Target, a ferritin-like domain-containing protein from Alphaproteobacteria: MAISTLDDLFLHTLKDIYYAEKQIKKALPKMIKKASSPELVKALEAHLEETNDQIETLQSVFEMLGKPARGVKCEAIEGILEEAEEIVSEVSDEKVRDAAIIASSQAVEHYEICRYGSLIAWAGTLGHNQMVEPLRKILDQETATDAKLSMIAKSSVNDVAKTAKQTGDMEDASSEDIDMEEKPTKMTGGKSPKMNESISSKKSGMKKAS

Starting design, a 73-residue minibinder: QDHLSPEEREVEKQRMKRQAAYYARLYKKLIADGDADQLDVQYAIDEMKEIAADGIAAGEYEVLEVLLEILSQ

Folding the sequences together gives this model.
Amino acid sequence: MAISTLDDLFLHTLKDIYYAEKQIKKALPKMIKKASSPELVKALEAHLEETNDQIETLQSVFEMLGKPARGVKCEAIEGILEEAEEIVSEVSDEKVRDAAIIASSQAVEHYEICRYGSLIAWAGTLGHNQMVEPLRKILDQETATDAKLSMIAKSSVNDVAKTAKQTGDMEDASSEDIDMEEKPTKMTGGKSPKMNESISSKKSGMKKAS
Amino acid sequence: QDHLSPEEREVEKQRMKRQAAYYARLYKKLIADGDADQLDVQYAIDEMKEIAADGIAAGEYEVLEVLLEILSQ
Repeated sequence: MAISTLDDLFLHTLKDIYYAEKQIKKALPKMIKKASSPELVKALEAHLEETNDQIETLQSVFEMLGKPARGVKCEAIEGILEEAEEIVSEVSDEKVRDAAIIASSQAVEHYEICRYGSLIAWAGTLGHNQMVEPLRKILDQETATDAKLSMIAKSSVNDVAKTAKQTGDMEDASSEDIDMEEKPTKMTGGKSPKMNESISSKKSGMKKAS
Repeated sequence: QDHLSPEEREVEKQRMKRQAAYYARLYKKLIADGDADQLDVQYAIDEMKEIAADGIAAGEYEVLEVLLEILSQ
């Protein structure tokens, strides 16, 4: 499919973000299931509800264009979500896993903020003024979700610091306090002095918040 | 979700029914248009299959009833 005009680019990008919203909707329940912080769970559940509403809003935007609501594969969101799932699955410490979920979720939010910002600007340029307000509402929701996740991350950081002073690395299955660090973890099988070398997984996926 | 309250489950059921209706109507509109893009028709079919599977998995068989009612019109 050739993209020759701004109208073509707008429609393609609209299809791309529509696909992305559907993928995000599928991914959110899995992240919610792995989240430990009650505030993080509640924020992700609220966002799942918003994502459902955003899909319906996008369907209305397609109707305003006289086009069927159809997505095109969004490689960017697939990469972001695939990386998130891999990293979150490899983290055994609940507090570290919450940080990974937050950072991955913020990567998703910033992708969406970027795309909706472009769509809104192009809608105005193309004279699709009736689409601007629905799209802006979605952008505002994504921005608010990102801000909420940042606030929760600040609380998680404080809790980790307090926990580290208290425990000295004991792991137990309760959610009380797990340091870790390293824990790590099942793959190494124990507490262990090698923990200081196993930070590499943290560098592989979430280091950039992409 | 396994943790949905009864009220949340009802909201989700109504959402699935709206999506079923949307894609069933889209399909019928596309079929009535003699020049419809075949990829759009196939996409509507695929979406109806997905929402039907979701409804079955959730035990929400009214989703299937919405599909059949609209498609039979």

The site comprised two helical stretches of the target, one bearing Tyr18, Lys22 and Lys26 and the other Glu49, Asn52, Glu56 and Gln59, together with the loop from Pro68 to Gly71. Helix 1 of the binder lay mainly along the acidic stretch, while helix 2 faced the lysines and the loop. All structures and effects on binding described here were predicted computationally, and none was measured in a laboratory. Each substitution was made in the best design so far and compared with it.

## Round 1: D40E

D40E: a worse predicted binder. Asp40, in binder helix 2, had rested against target Pro68 and formed a salt bridge with Arg70. Glutamate kept the charge but added a methylene group, and the variant could not be placed reliably, suggesting that reach mattered beside this loop. Asp40 was retained.

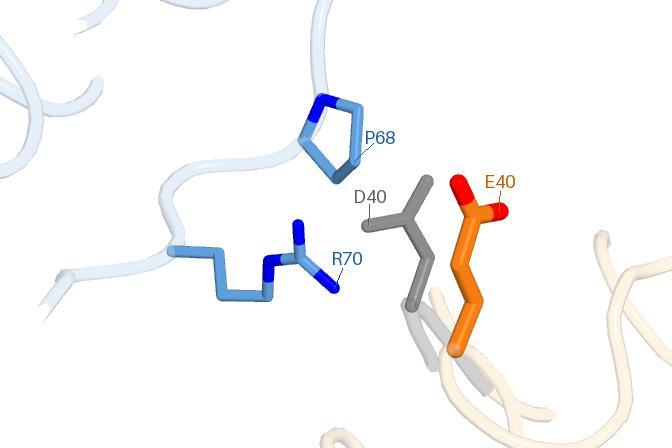
D40E beside target Pro68 and Arg70, with the old side chain in gray, the new one in orange and target residues in blue. The close-ups each come from a single predicted structure, whose polar contacts are dashed; the text follows the consensus of the predictions, so the two can differ.

## Round 2: Y43V

Y43V was likely a large setback, according to the prediction, and was dropped. Tyr43 in binder helix 2 had lain against target Arg70, whereas the valine variant had no well-defined binding position. A short, branched side chain probably could not replace the broad surface that an aromatic ring offers an arginine.

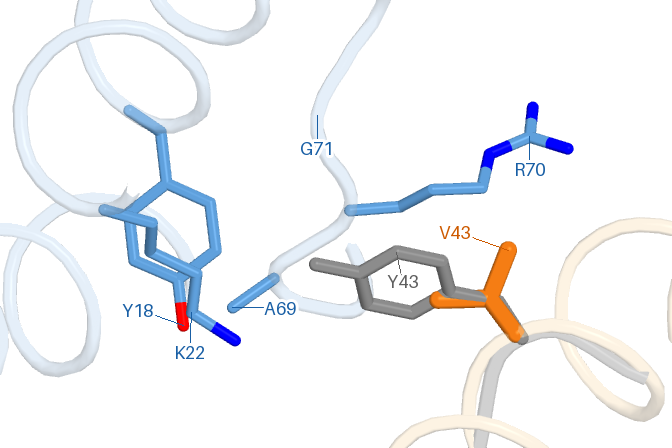
Y43V laid onto the earlier design's pose, with target Tyr18, Lys22, Ala69, Arg70 and Gly71.

## Round 3: E47D

The predicted binding verdict for E47D: greatly worsened. Glu47 in binder helix 2 had formed a salt bridge with target Lys22. Aspartate carried the same charge but may have been too short to reach the lysine, although the variant's placement was too uncertain to confirm this. It was not kept.

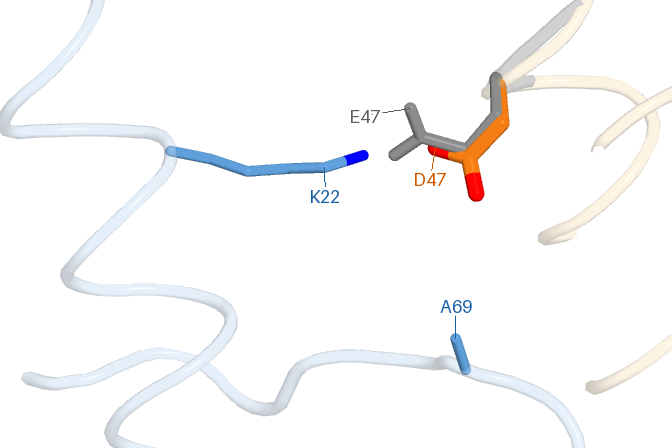
E47D superimposed on the earlier design's pose, with target Lys22 and Ala69.

## Round 4: E47W

E47W: a much worse binder as modelled, again without a dependable structure of the complex. Tryptophan replaced the acidic partner of target Lys22 with a bulky, neutral ring. Taken with the aspartate result, this suggested that the position needed both the charge and the length of glutamate, which stayed in place.

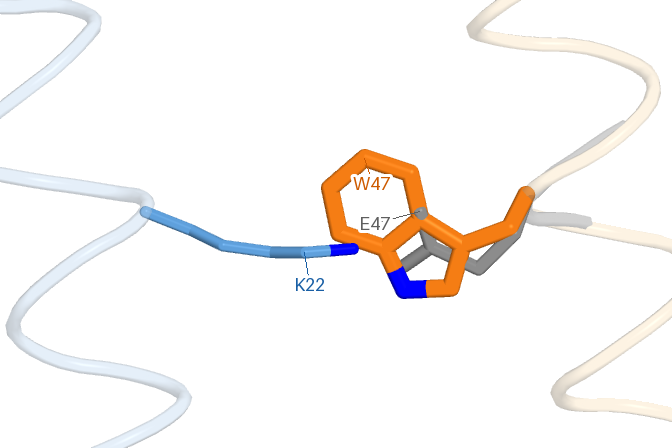
E47W laid onto the earlier design's pose, with target Lys22.

## Round 5: E8A

E8A was predicted to be a large improvement and was carried forward. Neither residue at this helix 1 position held a steady contact with the target, and binder Tyr23 lost its hydrogen bonds to target Lys22 and Gln59, so the contacts did not explain the gain. Alanine may have helped by favoring the helix or by removing negative charge near an acidic part of the target.

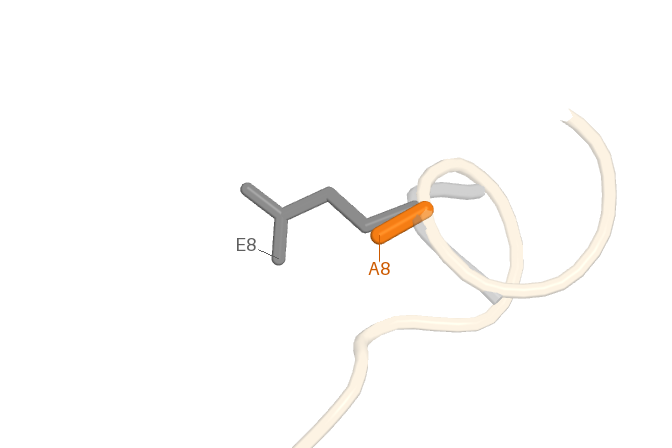
E8A, with no target residue close enough to be drawn.

## Round 6: V41I

The computed binding verdict for V41I: improved. Isoleucine added a carbon to a branched hydrophobic side chain in binder helix 2, but like valine it made no consistent target contact. Any benefit was presumably indirect, perhaps through better packing within the binder. The best design so far became E8A+V41I.

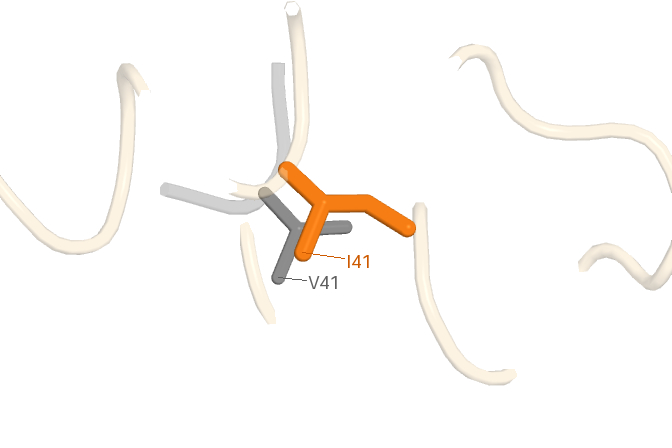
V41I, with no target residue within drawing range.

## Round 7: R15F

R15F: a much better predicted binder. Arg15 in binder helix 1 had paired with target Glu49 and touched Asn52. Phenylalanine gave up the salt bridge but settled against target Lys25, Asn52, Ile55 and Glu56, where the isoleucine and the carbon portions of the polar side chains plausibly suited a flat, nonpolar ring.

Elsewhere, binder His3 gained a hydrogen bond to the backbone of target Pro29 and packing against Ile32 and Lys33, which may also have contributed. R15F was carried forward alongside E8A and V41I.

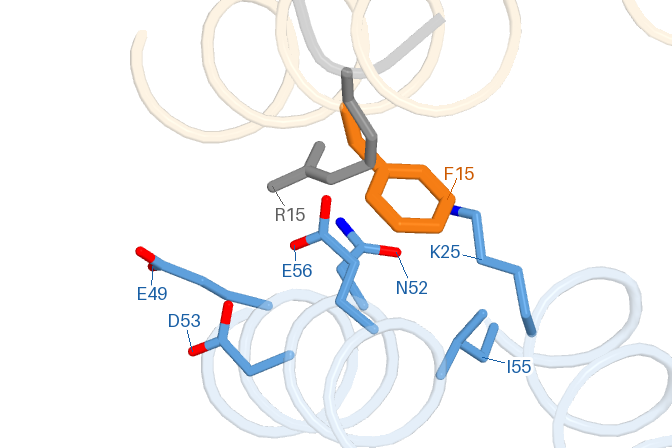
R15F among target Lys25, Glu49, Asn52, Asp53, Ile55 and Glu56.

## Round 8: E12L

E12L was likely a setback for modelled binding. In the starting design, Glu12 of binder helix 1 had sat near the like charge of target Glu49. By this round, however, it formed a salt bridge with target Lys25, a hydrogen bond to Asn52 and a packing contact with Leu48. Leucine, incapable of either polar interaction, only grazed Lys25 and Asn52. Glu12 was retained.

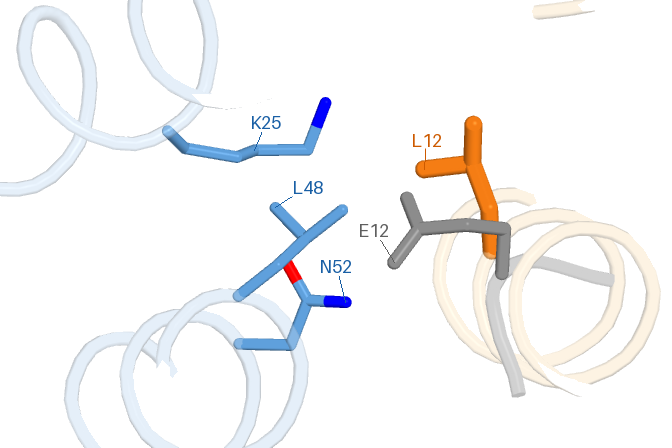
E12L with target Lys25, Leu48 and Asn52.

## Round 9: F15Q

The predicted binding verdict for F15Q: worsened. Binder Phe15 had contacted target Lys25, Asn52, Ile55 and Glu56, and glutamine preserved only the contact with Asn52. Both flexible, polar residues seen here, arginine and glutamine, thus fared worse than phenylalanine, consistent with a preference for broad nonpolar packing. The ring was kept.

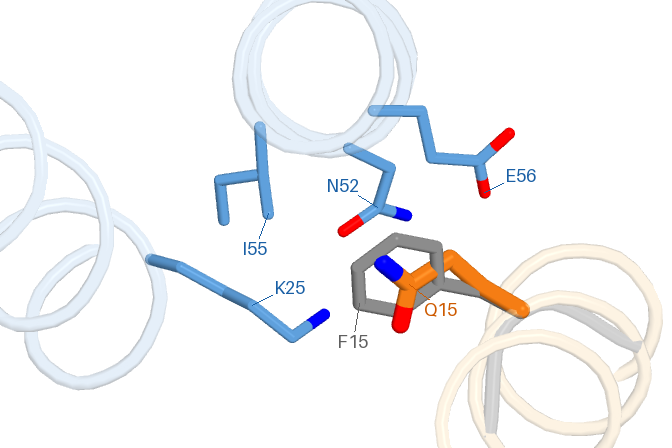
F15Q with target Lys25, Asn52, Ile55 and Glu56.

## Round 10: Y22Q

Y22Q: a worse binder in the prediction, and not adopted. Tyr22 in binder helix 1 had spanned target Gln59, in a helix, and Ala69, in the loop. Glutamine still met Gln59 but lost Ala69, suggesting that the larger ring served to engage both parts of the site at once.

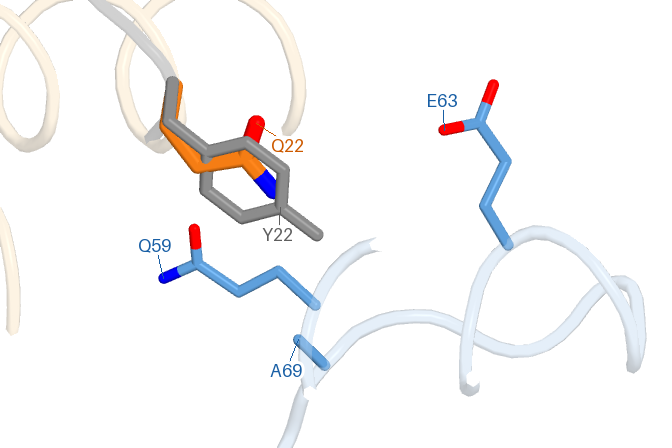
Y22Q with target Gln59, Glu63 and Ala69.

## Round 11: A44T

A44T was likely a wash for predicted binding. Neither alanine nor threonine at this position in binder helix 2 engaged the target consistently. The added branch and hydroxyl group appeared to be tolerated without benefit, and Ala44 remained.

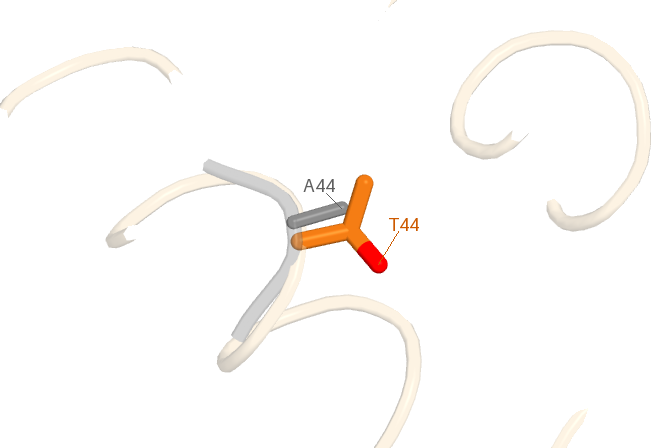
A44T, with no target residue near enough to show.

## Round 12: Y22N

The modelled binding verdict for Y22N: worsened. Asparagine, shorter still than glutamine, only brushed target Gln59 and lost the contact that tyrosine had made with Ala69. Both amides apparently lacked the reach and packing surface of binder Tyr22, which was again retained.

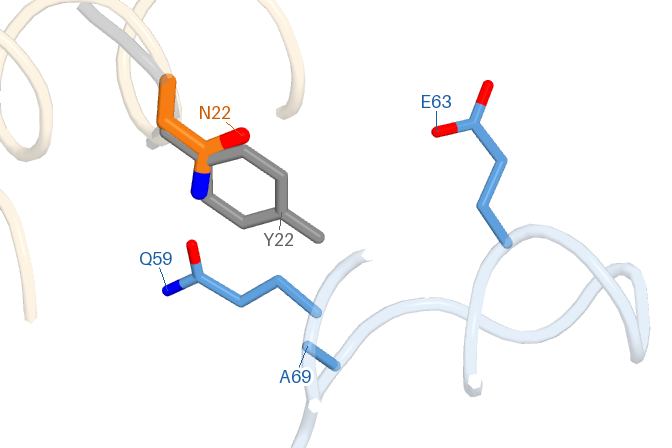
Y22N with target Gln59, Glu63 and Ala69.

## Round 13: V11F

V11F: no appreciable change in predicted binding. Val11 in binder helix 1 had leaned on target Glu49, and phenylalanine did the same. In contrast to the ring at position 15, this one found no additional partners, which may explain why its size brought no advantage. Val11 was kept.

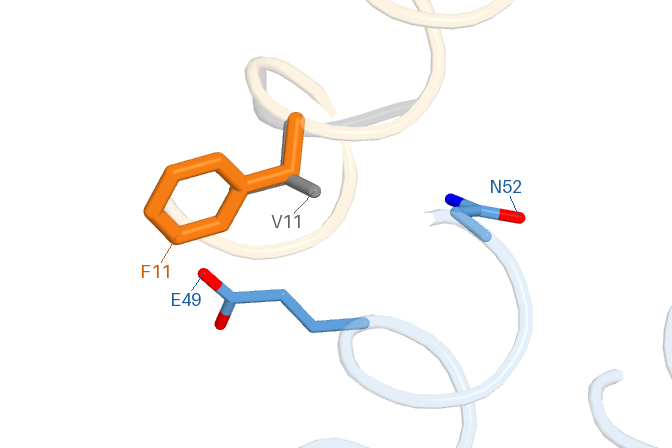
V11F beside target Glu49 and Asn52.

## Round 14: S72T

S72T was computed to be essentially neutral and was not carried forward. Neither serine nor threonine at this position in binder helix 3 had a persistent target contact. A salt bridge appeared elsewhere, between binder Asp37 and target Arg70, but no overall gain accompanied it.

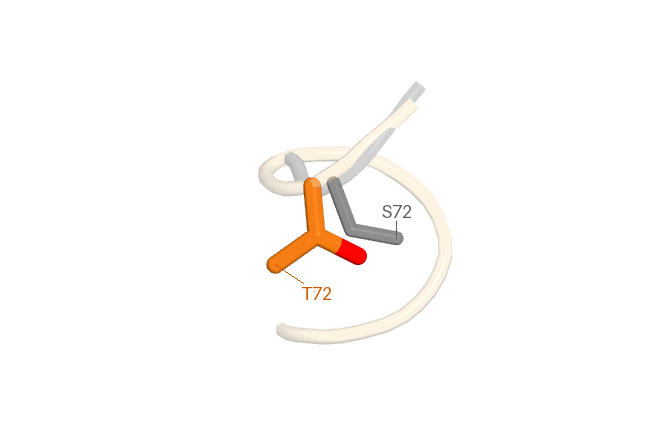
S72T, with no target residue close enough to be drawn.

## Round 15: D40Q

The predicted binding verdict for D40Q: worsened. Glutamine preserved the packing against target Pro68, but its neutral amide could not reproduce the salt bridge between binder Asp40 and target Arg70. Loss of that charge pair was a plausible cause, and the substitution was discarded.

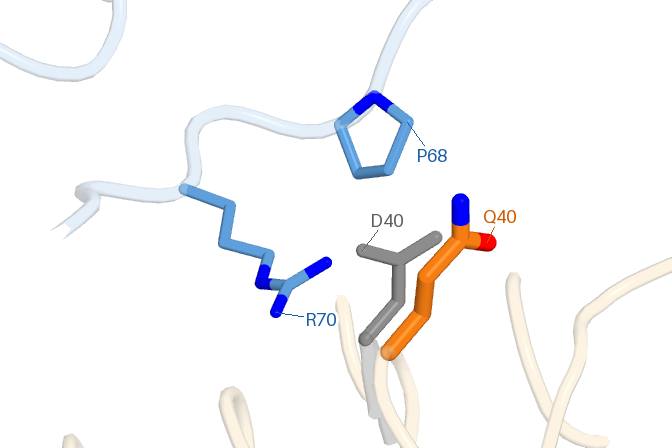
D40Q beside target Pro68 and Arg70.

## Round 16: D40M

D40M: a worse binder as computed. Methionine lay against both Pro68 and Arg70 of the target but formed no salt bridge. In addition, binder Leu26 lost contact with target Pro68, and binder Tyr43 lost its hydrogen bond to the backbone of target Gly71. Glutamate, glutamine and methionine were all longer than aspartate and all fared worse, suggesting that a short acid fitted this loop best. Asp40 stayed.

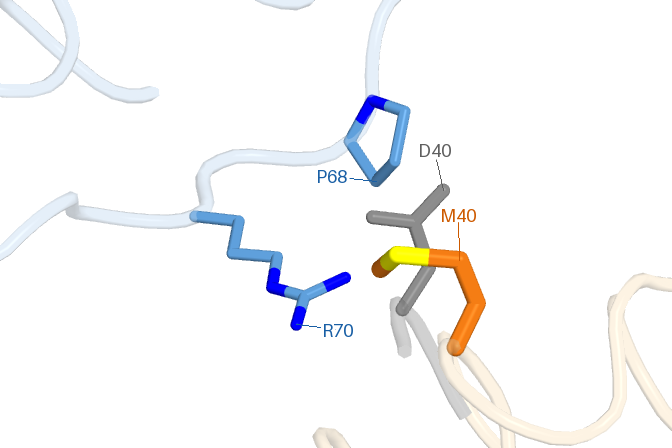
D40M beside target Pro68 and Arg70.

## Round 17: Q19H

Q19H was likely a wash, judging by the prediction. Gln19 in binder helix 1 had formed a hydrogen bond to target Gln59, and histidine maintained it. Both side chains can donate and accept hydrogen bonds, which probably made them interchangeable here. The best design so far kept glutamine.

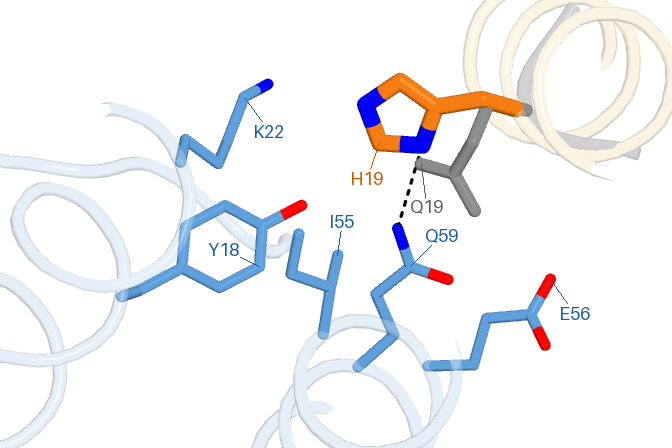
Q19H with target Tyr18, Lys22, Ile55, Glu56 and Gln59.

## Round 18: A8L

The computed binding verdict for A8L: steady. Binder Ala8 by now rested against target Glu45, and leucine extended that packing to Leu48 and Glu49. However, binder Ser5 lost its backbone and side-chain hydrogen bonds to target Glu45. The gain and the loss may have offset each other, and Ala8 was retained.

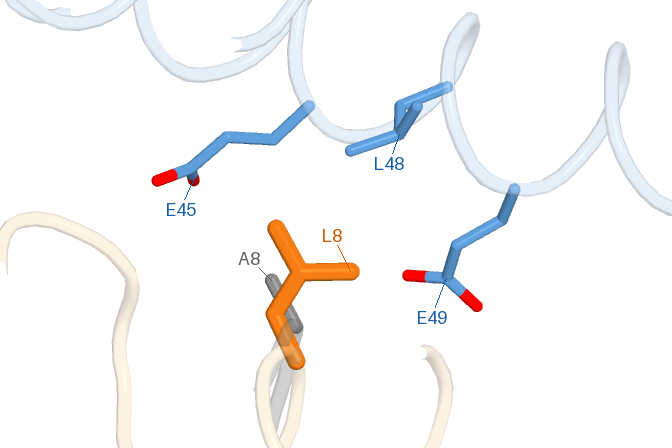
A8L with target Glu45, Leu48 and Glu49.

## The best design and the target's preferences

The best design overall was E8A+R15F+V41I. It was predicted to bind far better than the starting design, and its interface was modelled with confidence.

Its sequence: QDHLSPEAREVEKQFMKRQAAYYARLYKKLIADGDADQLDIQYAIDEMKEIAADGIAAGEYEVLEVLLEILSQ

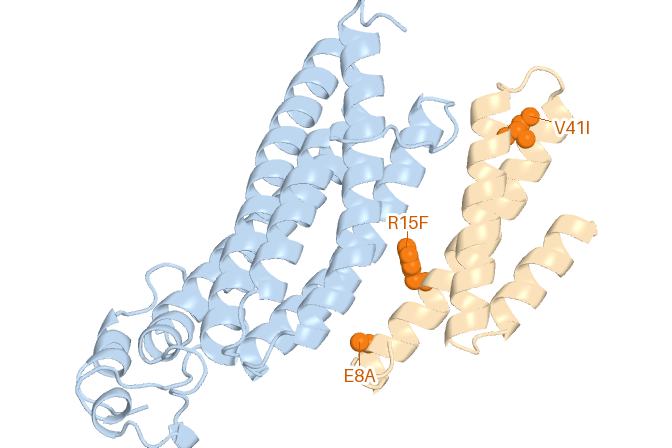
The whole final complex, with the target in pale blue, the binder in pale orange and the side chains that differ from the start as orange spheres.

In binder helix 1, the predictions favored aromatic rings where they could span neighboring parts of the target: Phe15 across target Lys25, Asn52, Ile55 and Glu56, and Tyr22 between target Gln59 and Ala69. Position 12 did better with glutamate, paired with target Lys25, than with leucine, while position 19 accepted glutamine or histidine as a hydrogen-bonding partner for target Gln59. At position 8, alanine was much preferred to glutamate, and leucine served about as well as alanine.

In helix 2, the predictions favored acids of a particular length: Asp40 for target Arg70 and Glu47 for target Lys22. They also favored the ring of Tyr43 against the target loop and, without direct contact, isoleucine over valine at position 41. Binder Arg18 and Glu50 formed further salt bridges, with target Glu56 and Lys26 respectively, and binder His3, Leu4, Ser5, Tyr23 and Leu26 completed the interface, but none of these was tested by substitution.

Added bulk at binder positions 11, 44 and 72 brought no predicted benefit. The changes to avoid, on the computed evidence, were replacing the rings at positions 15, 22 and 43 with smaller side chains, removing the charge at 12, 40 or 47, and exchanging aspartate and glutamate at 40 or 47.